Interviewer: The target is the ATP-dependent Clp protease adaptor ClpS, from an Acidobacteriota bacterium.

Target sequence: MSSAVVLPELGEEVFEGEEFRDEKEKLYYVILLNDEDHTYDYVIEMLVDLFGFDEGKAYDHTVEVDKKGHSRLVTLPLAQAERKRDQIHAYGADWRLERSQGAMAALVEPVE

Starting minibinder: QSLRELLRRLRRLRRLMRRLMREFRASGGRDREVDEIEYRAFREFFAVRREYLEARRRARRRQ

The two are predicted to dock like this:
């Protein structure tokens, strides 16, 4: 029985650094912020598309954003974290809601 | 391009993006070639997705 080599580890998992990539492999959270202008379906679809989560994990993050106001999606080096933030910002408005005028917001914050 | 064709392209791009993200993680975030290919795949995905959403909007207006 194959184990799913799913990207299940995008959440809290930290990259294994090699010393030759050098000085600080400083890591950053990508944090999704809540708003009232996007449906659950939108958020689930976005998280599946941009982070490769399965639907269950995407749903769990969506619930967390809804209930707690934010959710830590992944931990990445700075350049990659910023690219994910930019991708979230580029995902656009929720076509299901006329009041939706743009994408959701995300933050990049250092781990420690 | 029809909605069906755009959906098929999006599905292919999603599979590619997932594979590249997994491969990048497996390299410990160090494979610059995989990272660059992933970046391009996401750019193509956004372009195709934009086209799909436009076409979907046009189809709904005809109903």
């Amino acid at each position: 029985m194959s184990s799913a080599v799913v990207l299940p580890e995008l959440g809290e998992e930290v990259f294994e650094g090699e010393e030759f990539r050098d000085e600080k492999e400083k890591l950053y959270y990508v944090i999704l912020l809540n708003d009232e202008d996007h449906t659950y379906d939108y958020v689930i679809e976005m998280l599946v598309d941009l982070f490769g989560f399965d639907e269950g994990k995407a749903y769990d993050h969506t619930v967390e954003v809804d209930k707690k106001g934010h959710s830590r999606l992944v931990t990445l080096p700075l350049a990659q974290a910023e690219r994910k933030r930019d991708q979230i910002h580029a995902y656009g408005a929720d076509w299901r809601l006329e009041r939706s005028q743009g994408a959701m917001a995300a933050l990049v914050e250092p781990v420690e | 391009q029809s909605l069906r064709e755009l959906l098929r392209r999006l599905r292919r791009l999603r599979r590619l993006m997932r594979r590249l993200m997994r491969e990048f993680r497996a390299s410990g975030g160090r494979d610059r070639e995989v990272d660059e290919i992933e970046y391009r795949a996401f750019r193509e995905f956004f372009a195709v997705r934009r086209e799909y959403l436009e076409a979907r909007r046009r189809a709904r207006r005809r109903q």

Designer: Every structure and binding change here comes from a computational model assessing predicted interfaces, with nothing measured.

Interviewer: The first step is E to Q at position 38, in the binder's second helix. Is predicted binding up, down or flat?

Designer: Down, sharply. E38 forms salt bridges with the target's R83 and K84, whereas Q38 holds no steady contact and the binder shifts. Glutamine is similar in size but neutral, so the missing negative charge is the likely cause.

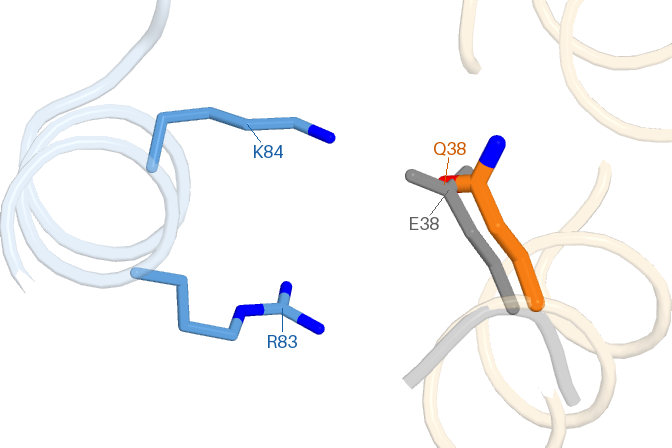
E to Q at position 38 beside target R83 and K84, with the old side chain gray, the new one orange and target residues blue. Throughout, dashed lines are the polar contacts of just the one model drawn; the text follows the consensus of the predictions, so the two can differ.

Interviewer: Suppose someone swaps R to F at position 25, in the first helix. Would that be a predicted upgrade?

Designer: Yes, an upgrade. R25 only grazes the target's V74, while F25 settles against F51, V74 and L76. That greasy patch plausibly suits an aromatic ring better than a charge. The pose adjusts, also bringing binder F24 onto target L76. This becomes the current lead.

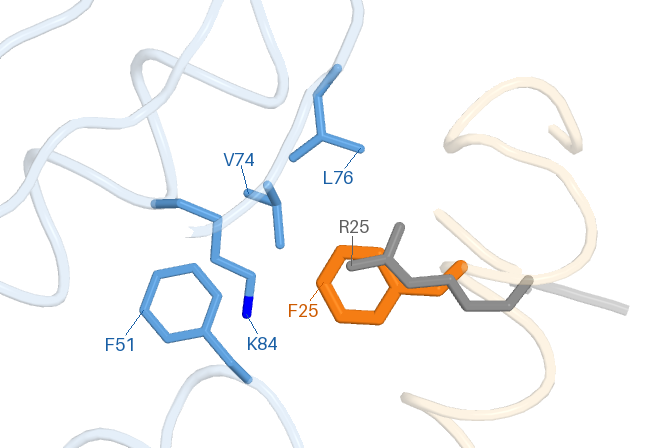
R to F at position 25, with the old binder overlaid on the new pose, near target F51, V74 and L76.

Interviewer: With F25 in place, what's the modelled effect of E to Q at position 38?

Designer: Negative, strongly. Q38 hydrogen bonds to the target's Q87 but gives up the salt bridges to R83 and K84. The binder shifts and its D35 leaves target Q80. New salt bridges form elsewhere, apparently without compensating.

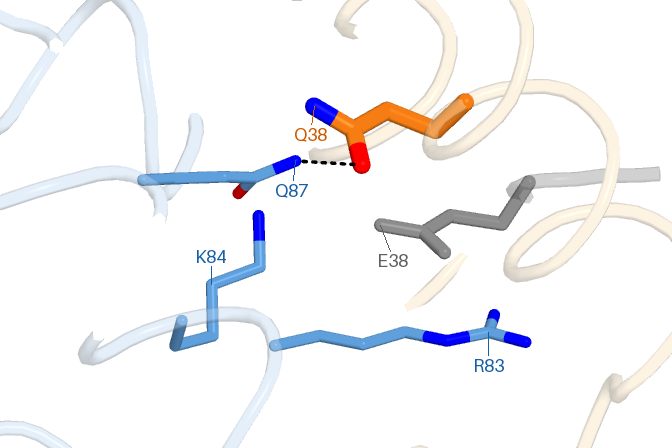
E to Q at position 38, with target R83, K84 and Q87.

Interviewer: What's the predicted verdict on M to V at position 21, F to Y at 25 and D to Y at 35?

Designer: Unfavorable: much weaker binding. The shorter V21 keeps the target's F51 but loses G52. Y25 covers the same patch as F25. Y35 lies against target Q80 and R83, with a backbone hydrogen bond to R83, but lacks aspartate's salt bridge. No single edit can be blamed.

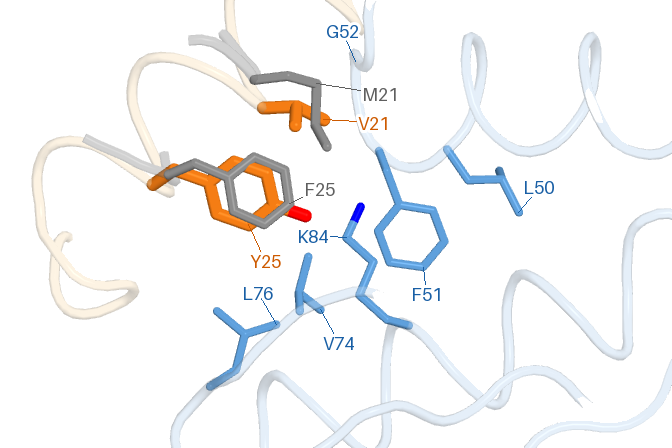
M to V at position 21 and F to Y at 25, near target F51, G52, V74 and L76.

Interviewer: Now R to Y at position 49, in the second helix. Up, down or flat in the prediction?

Designer: Far down. R49 rests on the target's Y91 and hydrogen bonds to its backbone. With tyrosine, the model cannot place the binder reliably. A rigid ring may fit poorly where a flexible side chain reaches the backbone.

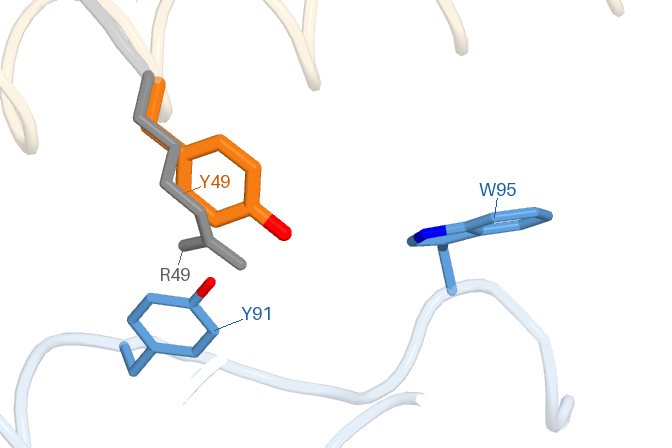
R to Y at position 49, overlaid on the earlier pose, with target Y91 and W95.

Interviewer: Would R to Y at positions 30 and 40, plus F to H at 46, be a predicted upgrade?

Designer: No, a large downgrade. Binder position 30, in the loop, trades a salt bridge with target E25 for contact with P77. Position 40 has no lasting contact either way. F46 lies against the target's L50, Q87, A90 and Y91, while the more polar H46 keeps only A90, adding a hydrogen bond to its backbone. Either the lost bridge or the lost packing could matter.

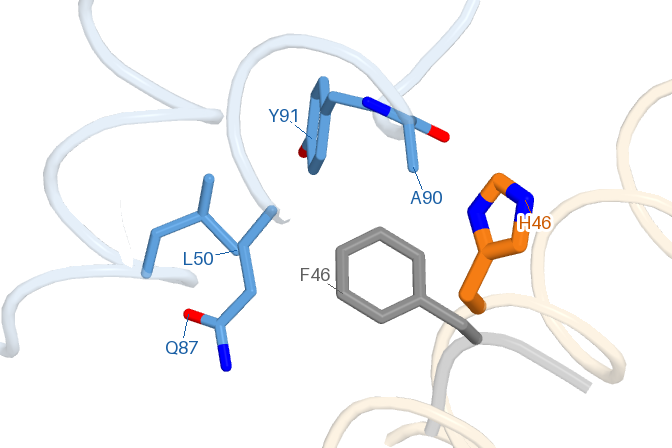
F to H at position 46, with target L50, Q87, A90 and Y91.

Interviewer: What's the computed effect of F to Y at position 45?

Designer: Very negative. F45, in the second helix, sits against the target's D49 and Y91. Tyrosine adds just a hydroxyl, yet no dependable binding arrangement emerges. The contacts don't explain so large a drop.

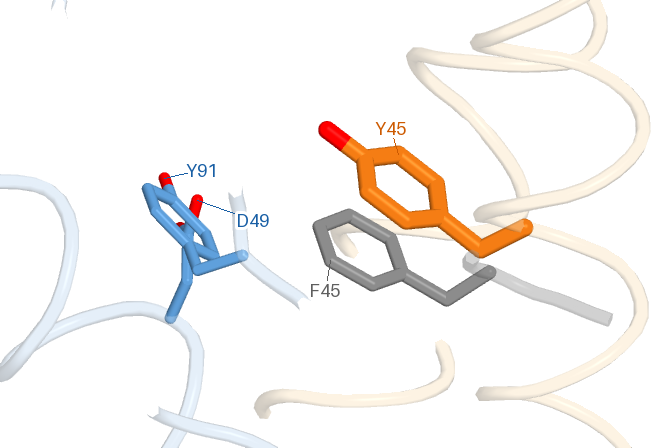
F to Y at position 45, with target D49 and Y91.

Interviewer: And the predicted verdict on E to R at position 33, D to F at 35 and E to Q at 38?

Designer: Unfavorable: weaker binding, in a different pose. R33 merely brushes the target's E13, V14 and F15. F35 spreads over Q80, R83 and K84, and Q38 hydrogen bonds to K84 and Q87. The salt bridges from binder positions 35 and 38 are gone, which may outweigh the new packing.

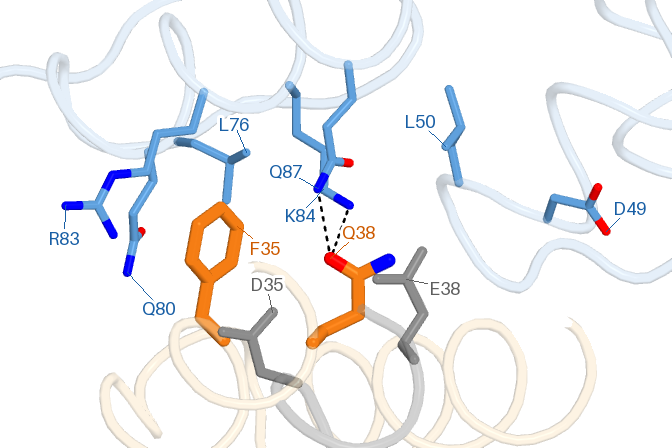
D to F at position 35 and E to Q at 38, near target Q80, R83, K84 and Q87.

Interviewer: Take D to Q at position 35 alone. Does modelled binding go up, down or stay flat?

Designer: Down, a long way. D35 hydrogen bonds to the target's Q80 and pairs with R83. With glutamine, the binder's placement becomes uncertain. Presumably it removes the charge without offering a broad packing surface in exchange.

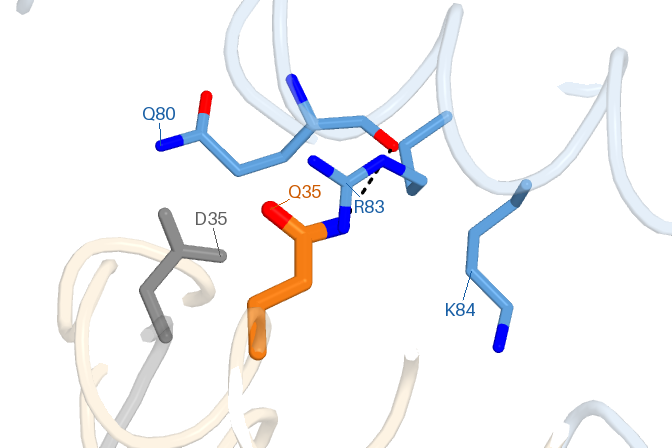
D to Q at position 35, with target Q80, R83 and K84.

Interviewer: Suppose we change F to Y at position 46. An upgrade, by the prediction?

Designer: No, a downgrade. Y46 keeps the contacts with the target's L50, Q87, A90 and Y91, and adds a hydrogen bond to the backbone of Q87. The contacts alone don't account for the loss, though shielding a hydroxyl from water may cost more than that bond repays.

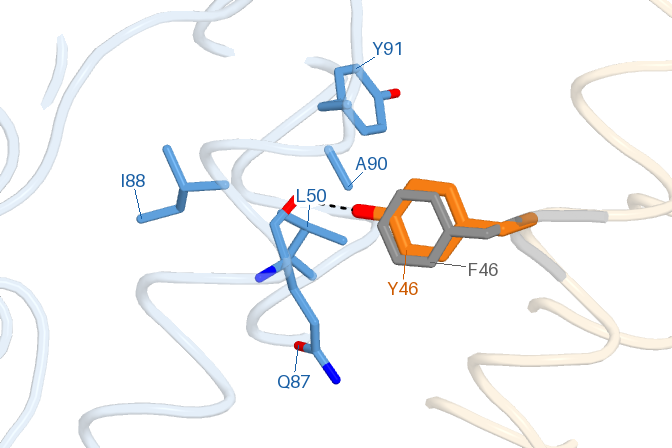
F to Y at position 46, with target L50, Q87, A90 and Y91.

Interviewer: What's the predicted effect of M to R at position 17, G to I at 28 and E to I at 33?

Designer: Heavily negative. In the current lead, M17 skims the target's D49, G28 skims L76 and P77, and E33 has no stable partner. The variant has no trustworthy pose. Replacing a loop glycine could strain the turn between the helices, but these light contacts don't identify a cause.

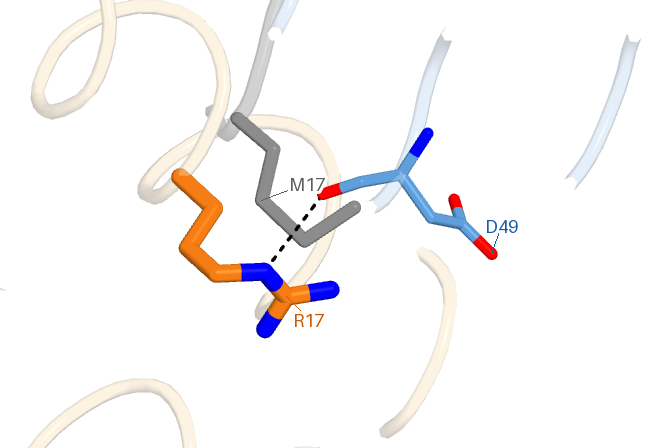
M to R at position 17, with target D49.

Interviewer: What's the model's verdict on R to K at position 14, D to F at 35 and Y to D at 39?

Designer: Favorable: stronger predicted binding. K14, in the first helix, keeps the salt bridge to the target's D49 and adds one to E45. F35 gives up its bridge to R83 and covers Q80, R83 and K84. Where Y39 simply leaned on R83, D39 pairs with its charge and hydrogen bonds to Q87.

The pose shifts, and binder E38 loses target R83 but retains K84. My reading is that D39 takes over the charge pairing, freeing position 35 for a ring, though no edit is isolated. All three enter the current lead.

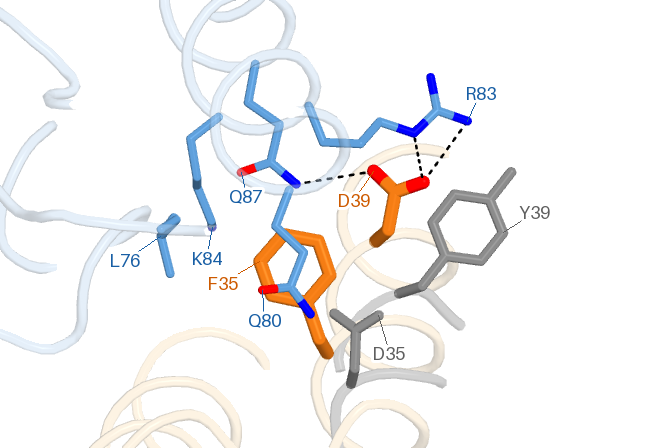
D to F at position 35 and Y to D at 39, near target Q80, R83, K84 and Q87.

Interviewer: Next come M to R at position 17, E to T at 38 and R to K at 49. Is the prediction up, down or flat?

Designer: Steeply down. In the current lead, M17 rests on the target's D49, E38 engages K84 and Q87, and R49 hydrogen bonds to the backbone of A90 and Y91. The variant cannot be positioned with confidence. Losing the charge at binder position 38 fits the earlier steps, although the other edits may contribute.

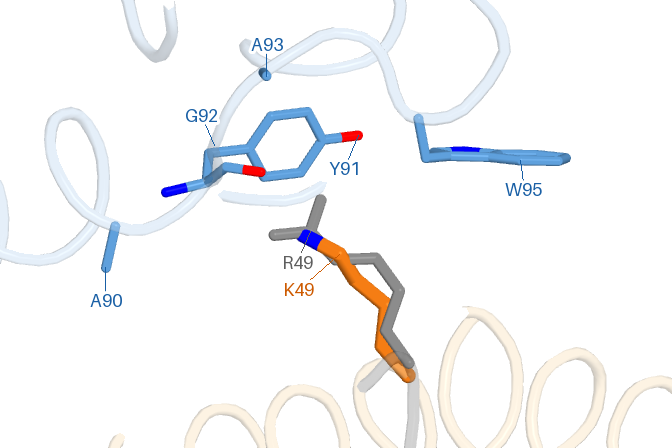
R to K at position 49, overlaid on the earlier pose, near target A90 and Y91.

Interviewer: Would S to T at position 2, L to I at 3 and R to L at 32 upgrade predicted binding?

Designer: No, more of a wash. Binder positions 2 and 3 have no steady hold on the target before or after. L32 sits against target Q80, which R32 hardly reaches, but that brings no evident benefit. The current lead stays.

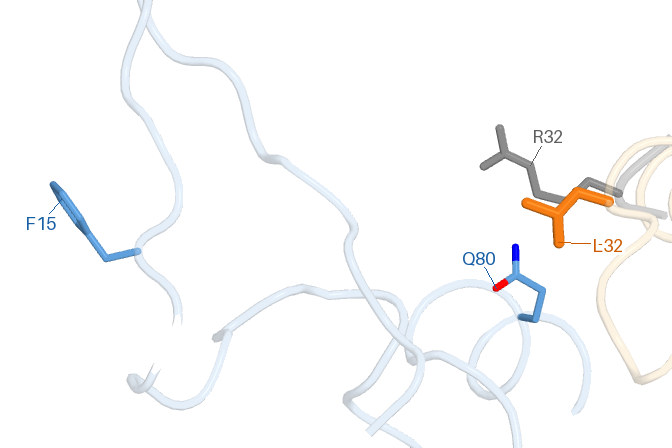
R to L at position 32, with target F15 and Q80.

Interviewer: What's the modelled effect of R to E at position 18, F to R at 45 and Y to R at 52?

Designer: Strongly negative. R18 lies along the target's V48 and D49, forming a salt bridge with D49. F45 lightly touches Y91, and Y52 rests on W95. The model finds no convincing arrangement for the variant. E18 would probably repel target D49, but two aromatic rings disappear as well.

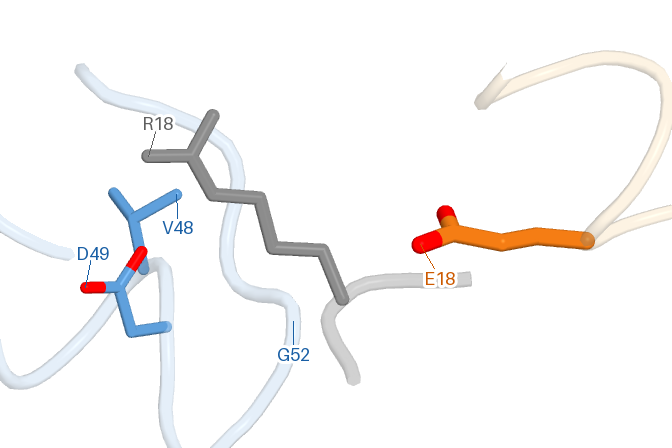
R to E at position 18, overlaid on the earlier pose, near target V48 and D49.

Interviewer: Your predicted verdict on M to R at position 17, F to Q at 35 and F to H at 42?

Designer: Unfavorable: far weaker binding. R17 trades packing on the target's D49 for a hydrogen bond to its backbone. Q35 hydrogen bonds to Q80 but loses the ring's broad coverage. F42 spans L50, Q87, A90 and Y91, whereas H42 keeps only Q87. The binder also shifts, and its K14 leaves target E45. Polar contacts seem a poor exchange for that packing.

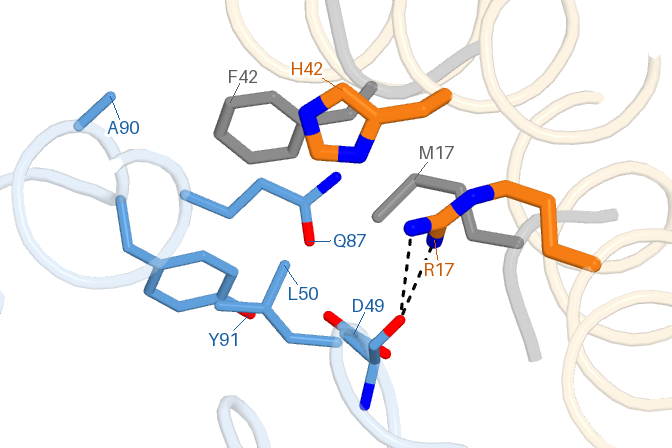
F to H at position 42 and M to R at 17, near target D49, L50, Q87, A90 and Y91.

Interviewer: Consider F to Y at position 42, F to W at 45 and R to Q at 49. Is computed binding up, down or flat?

Designer: Flat. Y42 keeps the target's L50 and Q87 and hydrogen bonds to the Q87 backbone, but lets go of A90 and Y91. W45 presses more fully against Y91, while Q49 loses arginine's hydrogen bonds to the A90 and Y91 backbone. Gains and losses may cancel, and none of these edits is kept.

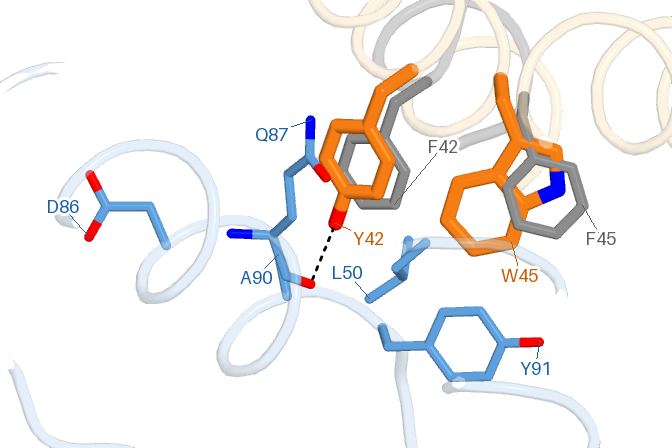
F to Y at position 42 and F to W at 45, near target L50, Q87, A90 and Y91.

Interviewer: Suppose someone swaps M to E at position 17, R to A at 32 and L to F at 53. A predicted upgrade?

Designer: No, a major downgrade. Beforehand, M17 contacts the target's D49, R32 grazes Q80 and L53 rests on W95. Afterwards the pose is too uncertain to read. Glutamate beside target D49 suggests repulsion, though it isn't tested alone.

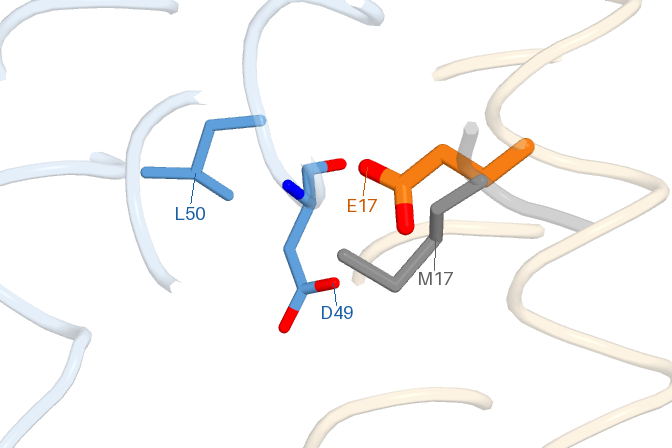
M to E at position 17, with target D49 and L50.

Interviewer: What's the predicted effect of D to G at position 39, R to D at 43 and F to V at 46?

Designer: Positive. R43 puts a positive charge near the target's R83, and D43 turns that into a salt bridge. G39 surrenders aspartate's contacts with R83 and Q87, but its backbone hydrogen bonds to R83. F46 by now contacts only A90, which V46 just skims. Relieving repulsion while preserving an acidic partner for R83 is a plausible explanation, but the credit belongs to the set. This becomes the current lead.

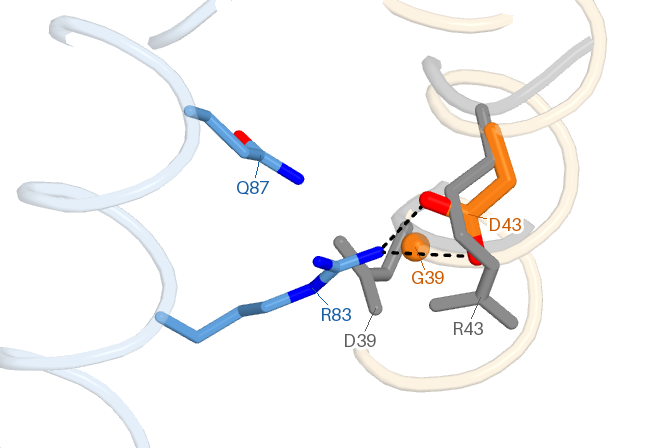
D to G at position 39 and R to D at 43, with target R83 and Q87.

Interviewer: Which design comes out best overall?

Designer: That one, with a confidently modelled interface and far better predicted binding than the start. It carries R to K at position 14, R to F at 25, D to F at 35, Y to G at 39, R to D at 43 and F to V at 46.

Final sequence: QSLRELLRRLRRLKRLMRRLMREFFASGGRDREVFEIEGRAFDEFVAVRREYLEARRRARRRQ

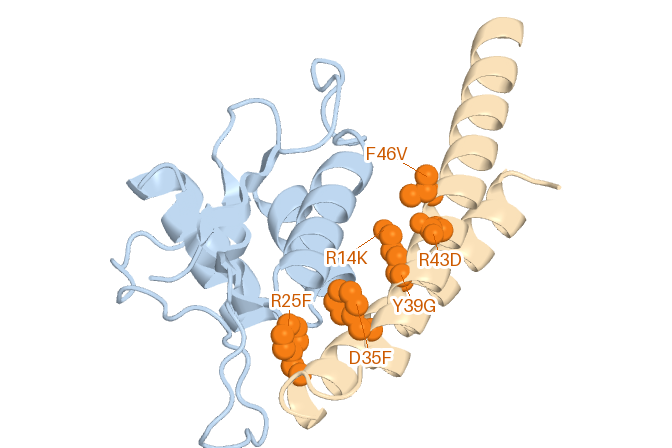
The final complex, with the target pale blue, the binder pale orange and side chains that differ from the start as orange spheres.

Interviewer: So what does this target want from a binder?

Designer: The predictions favor nonpolar packing flanked by matched charges. The target's R83 and K84 call for acids, supplied by binder D43 and E38. The partner for R83 can move along the helix, but every variant that neutralizes position 38 fares worse. The target's E45 and D49 suit positive side chains, here binder K14 and R18.

For packing, the predictions favor binder M21, F24 and F25 over the target's F51, V74 and L76, and F42 across L50, Q87, A90 and Y91. Binder F35 covers target Q80, R83 and K84, and helps only in designs with another acid facing R83. Binder R49 reaches the target backbone at A90 and Y91, though glutamine is tolerated alongside other edits.

They argue against glutamine at binder position 35 or 38, and tyrosine at 45, 46 or 49. More tentatively, since the evidence comes from combined edits, they disfavor acids facing target D49, a positive charge beside target R83, arginine at binder position 17 and histidine at 42 or 46.